User: The target is an SCP domain-containing protein from Rhodobacterales.

Target sequence: MNRFASFVAVTALSFVGTTAAAATCVAPANVNQLATEIAAGLNQSRRANGEAPLRFNRRLGQAAMVHACDMGVNDFFDHRGTDGSRPQTRVQSAGYNDCIVAENLAWGYPRSEQIVNGWMNSPGHRRNMLHPRIEEFGIGISQTDKGPYWVLVVGKQC

Starting minibinder: MGDESKLSPEQREELRELERELRELKRKYERGEISEEEYKFKKANLPAWIRIIWLAALGLPPEI

Folding the sequences together gives this model.
Amino acid sequence: MNRFASFVAVTALSFVGTTAAAATCVAPANVNQLATEIAAGLNQSRRANGEAPLRFNRRLGQAAMVHACDMGVNDFFDHRGTDGSRPQTRVQSAGYNDCIVAENLAWGYPRSEQIVNGWMNSPGHRRNMLHPRIEEFGIGISQTDKGPYWVLVVGKQC
Amino acid sequence: MGDESKLSPEQREELRELERELRELKRKYERGEISEEEYKFKKANLPAWIRIIWLAALGLPPEI
Repeated sequence: MNRFASFVAVTALSFVGTTAAAATCVAPANVNQLATEIAAGLNQSRRANGEAPLRFNRRLGQAAMVHACDMGVNDFFDHRGTDGSRPQTRVQSAGYNDCIVAENLAWGYPRSEQIVNGWMNSPGHRRNMLHPRIEEFGIGISQTDKGPYWVLVVGKQC
Repeated sequence: MGDESKLSPEQREELRELERELRELKRKYERGEISEEEYKFKKANLPAWIRIIWLAALGLPPEI
């Protein structure tokens, strides 16, 4: 005896989506000290090598802060931002009329001395630190559980 | 200390703009126009930049 039962089961697929909380942009608790030490280390390195000191520029600072935030929130380490931006487009978006722009990045090390020494011991980063035609700089630092992101932007306005 | 005569015209302009931004940031937060997290992040960075300008103008090294 064959029994045939037609059963139409409508399976509701419940997606239990785990939404990761968006990481928020955080400054280090000692950001004032860290930023001040980077600025001093930059200009001390320039003086020791016969270059003029750089002046702080708030628009370069804004570009640096935005990128430090992007890297920290989105967990990456690159000159290219998540929006496809590069150092030049970021300073332009901040209102800086750039003739020269360069950028040094670092991640993970907690002390400003480590960052300055690391950049000065890397040929490309050292060239940016000691560039003879730049006049201004900006600094941005973000904090993550895996360490800080450090951004130095240097430049000259047209 | 607040002797602005020691600042170049460019440094004075940068300092005035930074101080204005800090005041505006506080107002935006009080009006609910920005999140607490954005306020804290920007508030922490702006005073650091002001300090950098003043230390350079006074010829004082920060501790390293």

Reply: All structures and binding effects discussed here are computed, and none is measured.

User: What does L18F+A44T+W49F do to the binder? L18 rests on target R58, and A44 grazes target A27 and V31. W49 lies against target F56, G61 and M65 and hydrogen-bonds to the I139 backbone.

Reply: The design scores far below the start, with no reliable placement on the target. Phenylalanine lacks tryptophan's ring NH and cannot keep that hydrogen bond, a plausible cause, though the other substitutions may contribute.

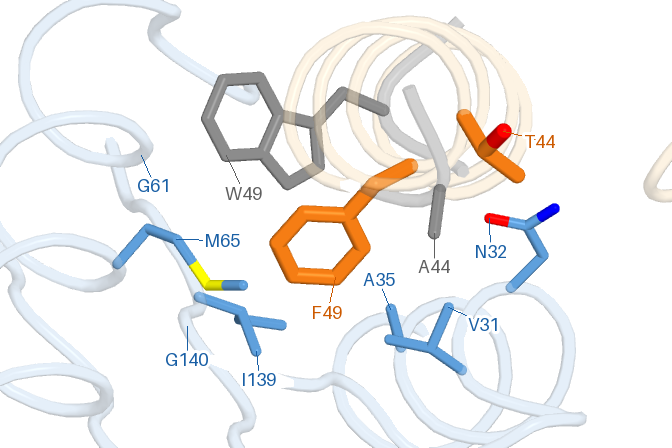
W49F and A44T near target V31, M65 and I139, with old side chains gray, new ones orange and target residues blue. Here and below, any dashes link polar atoms that lie close in one sampled model; the text counts only contacts that most of the models share.

User: And E21V+W49Y on the starting binder? E21 forms a salt bridge with target R58, and W49 bonds to the target's I139 backbone.

Reply: Computed binding drops sharply, and the pose is uncertain. Valine cannot pair with arginine, and tyrosine places its hydrogen-bond donor differently from tryptophan. Either could be responsible.

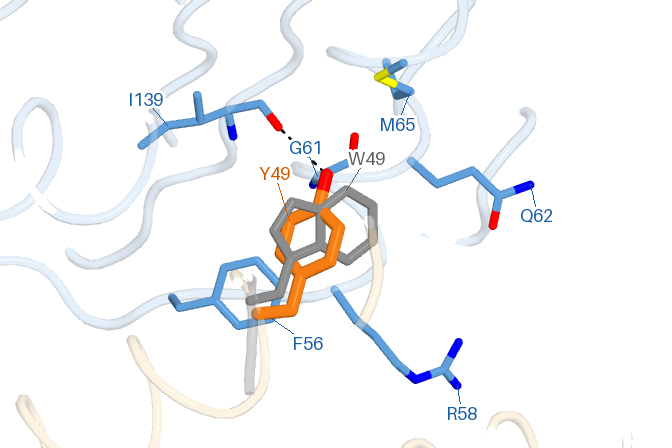
W49Y beside target F56, M65 and I139.

User: What about E17R+L18I? Both original residues lean on target R58, and E17 also forms a salt bridge with it.

Reply: This is predicted to impair binding severely, leaving no trustworthy pose. An arginine facing R58 would turn attraction into repulsion, which probably matters more than reshaping the leucine.

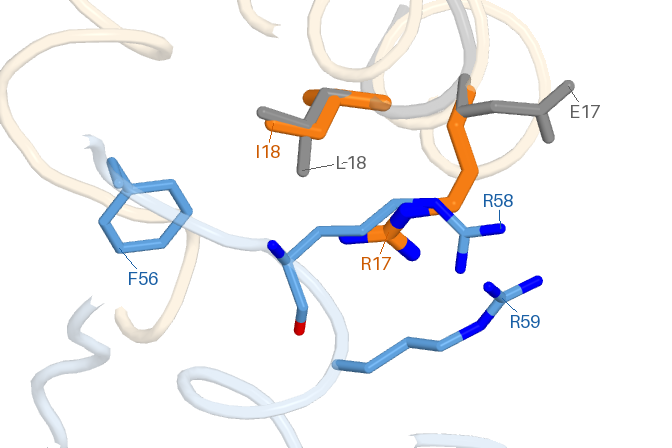
E17R and L18I near target R58, overlaid on the earlier pose.

User: Next is E14Q+E37Q. Binder E14 touches target R58 and hydrogen-bonds to its backbone, while binder E37 rests on target T24.

Reply: It outperforms the start in silico and becomes the best design so far. Q14 bonds to the backbones of both target F56 and R58, and Q37 stays on T24. Glutamine's amide can donate hydrogen bonds as well as accept them, which may suit this loop, though neither substitution is tested alone. Binder E10 also comes near the like-charged target E136.

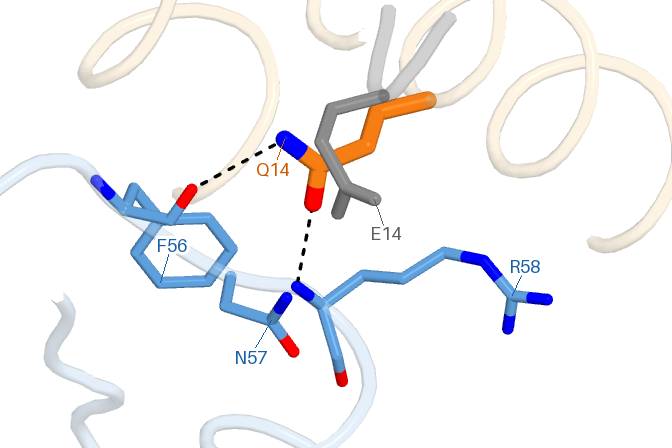
E14Q beside target F56, N57 and R58.

User: Building on that, what does E10L+Q37E+F41Y give? E10 is near target E136, and Q37 touches T24. F41 nestles among target C25, V26, A27, M65, C69, I141 and S142.

Reply: The result scores far below the best design so far and has no dependable pose. It removes one charge, restores another and adds a hydroxyl at once, so the cause is unclear.

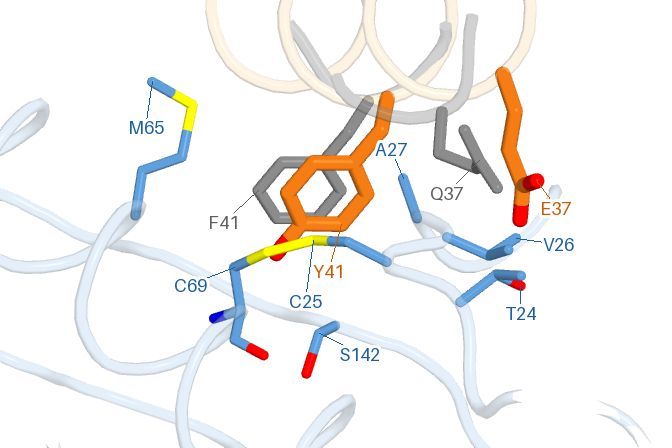
F41Y and Q37E near target T24, M65 and C69, overlaid on the earlier pose.

User: How does E17Q+K42R+L55E fare? E17 pairs with target R58, K42 lies on target M65, and L55 brushes target T36.

Reply: It is predicted to destabilize the complex greatly, and no clear binding mode emerges. Neutral glutamine gives up the salt bridge, and a charge replacing leucine at the interface edge could add to the cost.

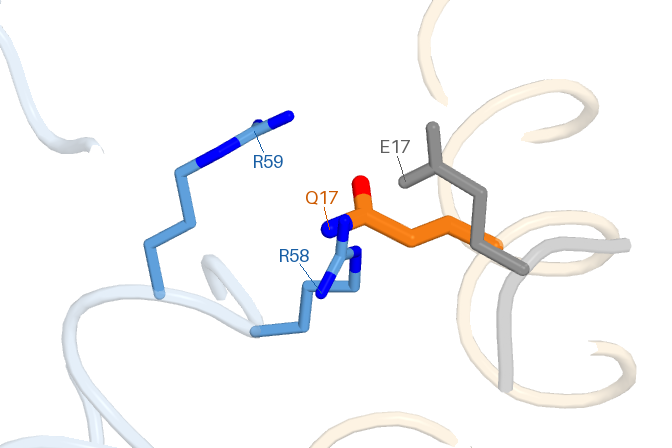
E17Q near target R58 and R59, overlaid on the earlier pose.

User: And E19R+F41Y+P47N? E19 has no lasting target contact, F41 occupies the patch around target C25, M65 and C69, and P47 grazes target N32.

Reply: Computed binding goes up sharply, making this the best design so far. Y41 keeps most of the ring's contacts and hydrogen-bonds to the backbones of target M65 and C69. R19 stays off the target, and N47 only grazes N32. Nearby, binder N45 gains a bond to the target's I141 backbone, L46 meets M65, and A48 meets V31.

The hydroxyl may anchor the ring, and removing proline may relax the binder's second helix. F41Y also appears in a design that fares badly, so it cannot take the credit alone.

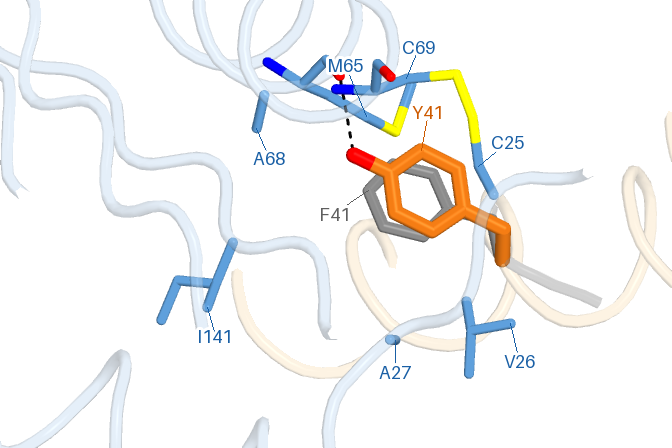
F41Y among target C25, M65 and C69.

User: From this new design, what about Q14E+Y41F+N45Y? Q14 bonds to the target backbone at F56 and R58, Y41 at M65 and C69, and N45 at I141.

Reply: The variant underperforms badly in silico. E14 gains a salt bridge with target R58 but loses the F56 bond, and F41 loses its hydrogen bonds. Y45 keeps the I141 bond and spreads onto target A27, V31 and G140, while binder L46 and A48 lose touch with M65 and V31. Extra bulk apparently does not make up for the lost backbone bonds.

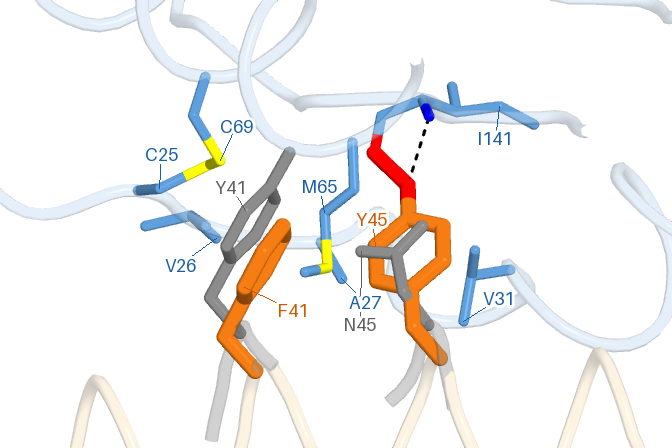
Y41F and N45Y near target V31, M65, C69 and I141.

User: What happens with E10N+Y41H+N45S? In the best design so far, E10 forms a salt bridge with target R55, while Y41 and N45 bond to the target backbone.

Reply: Predicted binding falls steeply, and the placement is unreliable. Histidine and serine are shorter than the residues they replace and may not reach their partners, while asparagine forfeits the salt bridge.

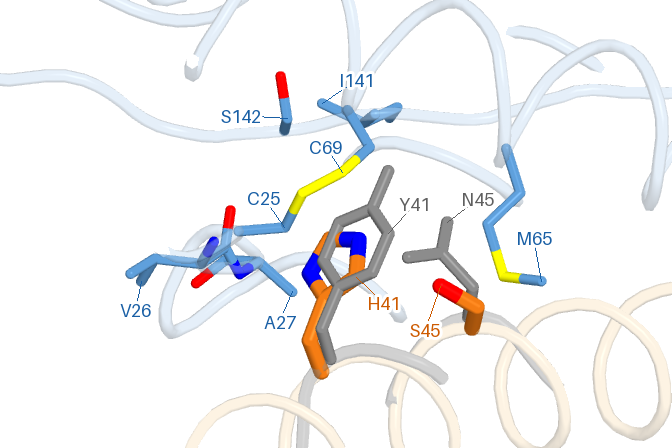
Y41H and N45S near target M65, C69 and I141, overlaid on the earlier pose.

User: And Y41E+N45Y+I52Y? Y41 and N45 both touch target M65, and I52 sits among target A35, T36, A39, F56 and F137.

Reply: This scores far below the best design so far, without a credible pose. Glutamate brings charge into a largely nonpolar patch, and the two new tyrosines may crowd their surroundings.

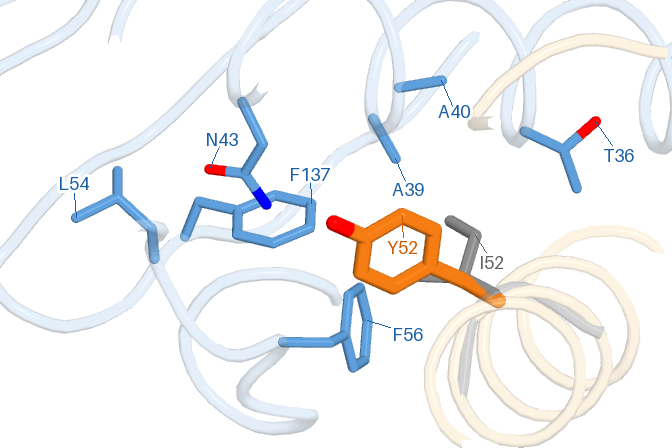
I52Y near target A39, F56 and F137, overlaid on the earlier pose.

User: How about E17M+Q37Y? E17 pairs with target R58, and Q37 rests on target T24.

Reply: A large loss of binding is predicted. The binder shifts, neither new residue holds a steady target contact, and binder I52 leaves target F137. The original polar residues may help position the two helices.

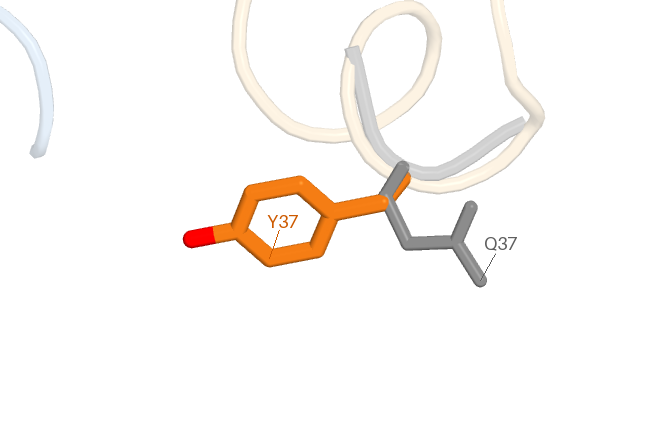
Q37Y with the old binder overlaid on the new pose and no target residue near enough to draw.

User: What does Y41K+L46F do? Y41 fills the patch between target C25 and C69, and L46 touches target M65.

Reply: In silico it underperforms by a wide margin, with no convincing pose. Lysine replaces a flat ring with a flexible, charged chain, and phenylalanine may be too bulky beside M65.

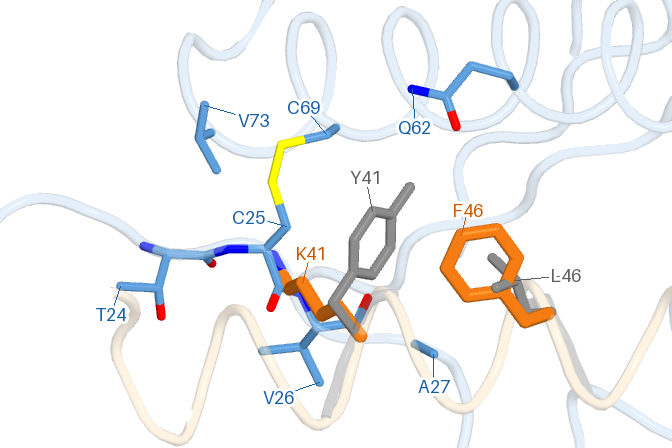
Y41K and L46F near target C25, Q62 and C69, overlaid on the earlier pose.

User: And Q37E+Y41R+A44S? Q37 touches target T24, Y41 bonds to target M65 and C69, and A44 skims target A27, V31 and N32.

Reply: Computed binding goes down steeply. R41 bonds to the target's C25 backbone and touches V26 but leaves M65 and C69. Binder E37 only grazes V26, and S44 only V31. Binder K42 and L46 also lose M65, and N45 loses its I141 bond, suggesting that arginine cannot seat the helix as the ring does.

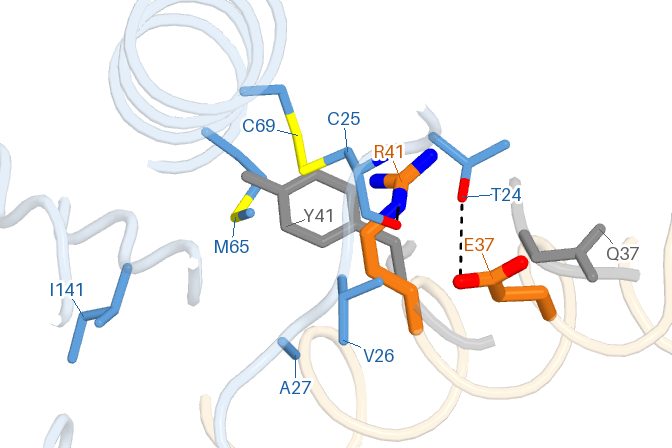
Y41R and Q37E near target T24, C25 and V26.

User: Next is E17Y+I52S+P62N. E17 pairs with target R58, I52 covers the patch around target A39 and F56, and P62 lies on target T36, E37 and A40.

Reply: These are predicted to destabilize the complex heavily, and the pose is unresolved. Losing a salt bridge and making two nonpolar contacts polar could each hurt.

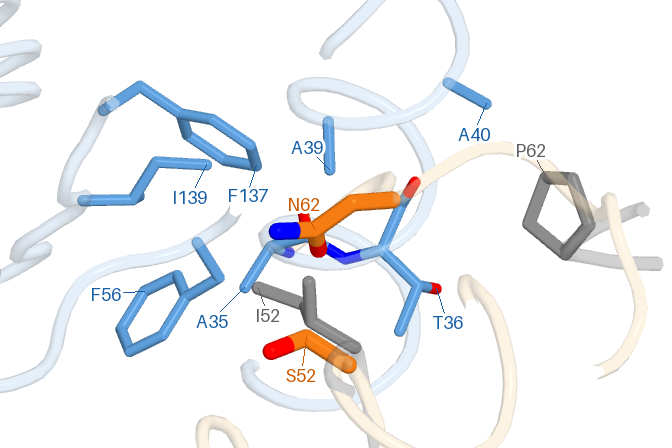
I52S and P62N near target T36, A40 and F56, overlaid on the earlier pose.

User: What about A44Y+A48I? A44 lightly touches target A27, V31 and N32. A48 sits against V31 and N32, with a backbone hydrogen bond to N32.

Reply: The design scores far below the best so far and finds no reliable placement. The helix runs close to the target here, so larger side chains probably lack room.

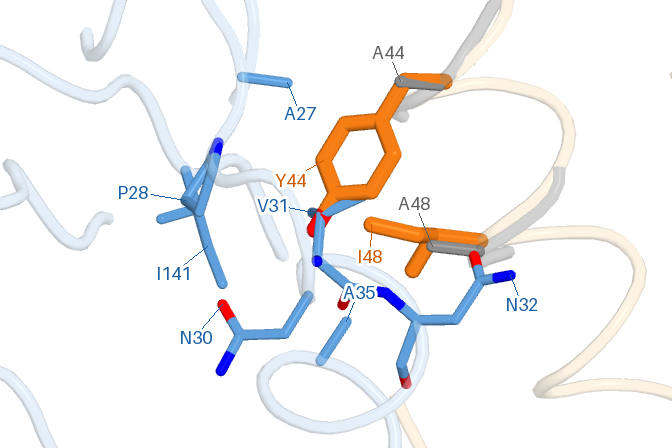
A48I and A44Y near target A27, V31 and N32, overlaid on the earlier pose.

User: And E17I+E21K+A48L? Both glutamates form salt bridges with target R58, and A48 meets target V31 and N32.

Reply: Binding is predicted to suffer greatly, with no dependable pose. Both acidic partners of R58 disappear and a positive charge arrives, which could explain the result whatever leucine does.

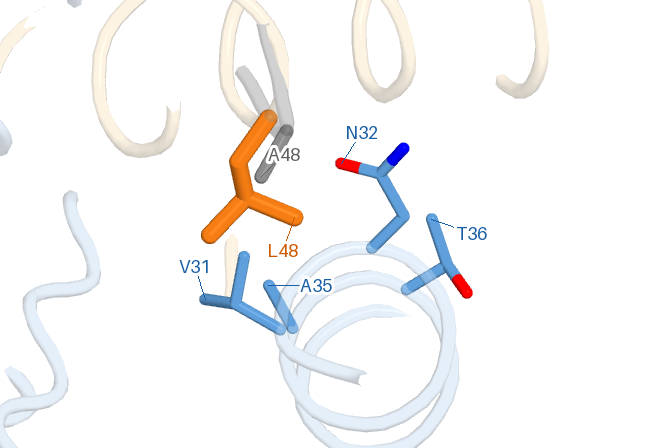
A48L near target V31, N32 and A35, overlaid on the earlier pose.

User: How does E21Q+A48G compare? E21 pairs with target R58, and the methyl of A48 rests on target V31 and N32.

Reply: It underperforms heavily in silico, and its pose is uncertain. Glutamine removes the charge pairing, while glycine removes the methyl and may loosen the helix.

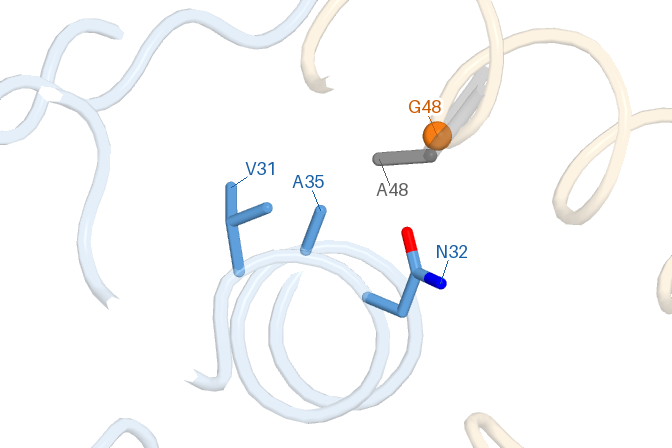
A48G near target V31, N32 and A35, overlaid on the earlier pose.

User: What of Q14F+I52N+E63Q? Q14 bonds to the target's F56 and R58 backbones, I52 contacts target A35, A39 and F56, and E63 brushes target Q33 and E37.

Reply: Computed binding plunges, and no trustworthy pose remains. Phenylalanine's side chain cannot make those hydrogen bonds, and asparagine is probably a poor match for the nonpolar patch.

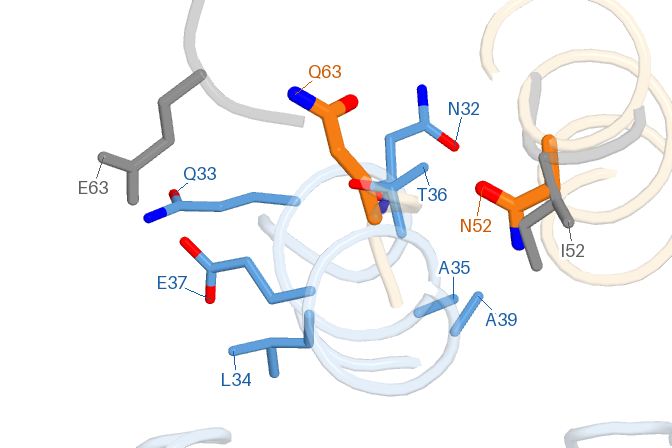
I52N and E63Q near target Q33, A35 and A39, overlaid on the earlier pose.

User: And E21Q+N45Q+A48L? E21 pairs with target R58, N45 bonds to target I141, and A48 sits on target V31 and N32.

Reply: This is predicted to impair binding substantially. Q21 only grazes R58, and Q45 touches target M65 without the I141 bond. L48 reaches target A35 and binder Q14 now leans on R58, but binder I52 loses A35, L46 loses M65, and Y41 loses its C69 bond. The longer side chains may nudge the helix out of place.

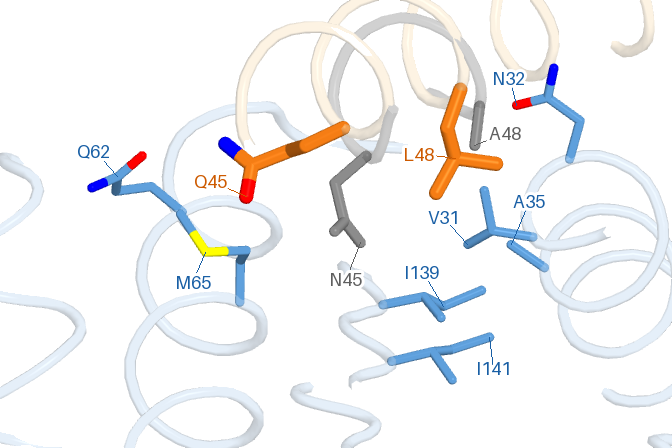
N45Q and A48L near target V31, A35, M65 and I141.

User: Which design is best overall?

Reply: The one carrying E14Q+E19R+E37Q+F41Y+P47N scores far above the start and has a confidently predicted interface.

Its sequence: MGDESKLSPEQREQLRELRRELRELKRKYERGEISEQEYKYKKANLNAWIRIIWLAALGLPPEI

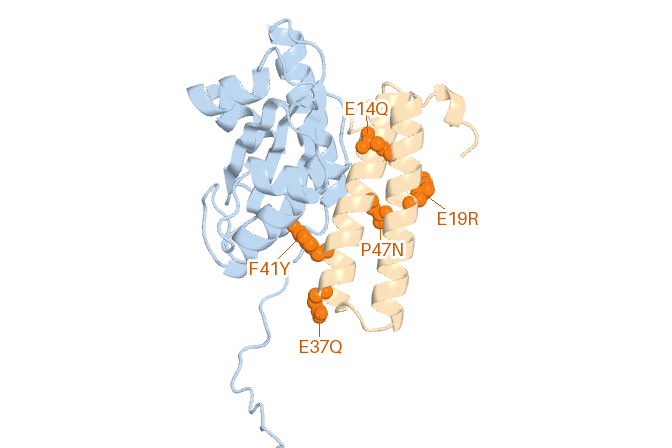
The final complex, with the target pale blue, the binder pale orange and side chains that differ from the start as orange spheres.

User: What does this target want from a binder?

Reply: The predictions favor a helix that combines nonpolar contact with hydrogen bonds to the target backbone: binder Y41 to M65 and C69, N45 to I141, and W49 to I139. They also favor small alanines at binder positions 44 and 48, and a nonpolar I52 against target A39 and F56. On the other helix, they favor acidic E17 and E21 around target R58, with Q14 bonding to the adjacent backbone. Neutral Q37 and the removal of proline 47 accompany the predicted gains.

Designs fare poorly when they strip the acids from around R58, put a charge at binder position 41, make position 52 polar, or add bulk at 44, 45 or 48. Every design combines substitutions, so these preferences for individual positions remain inferences.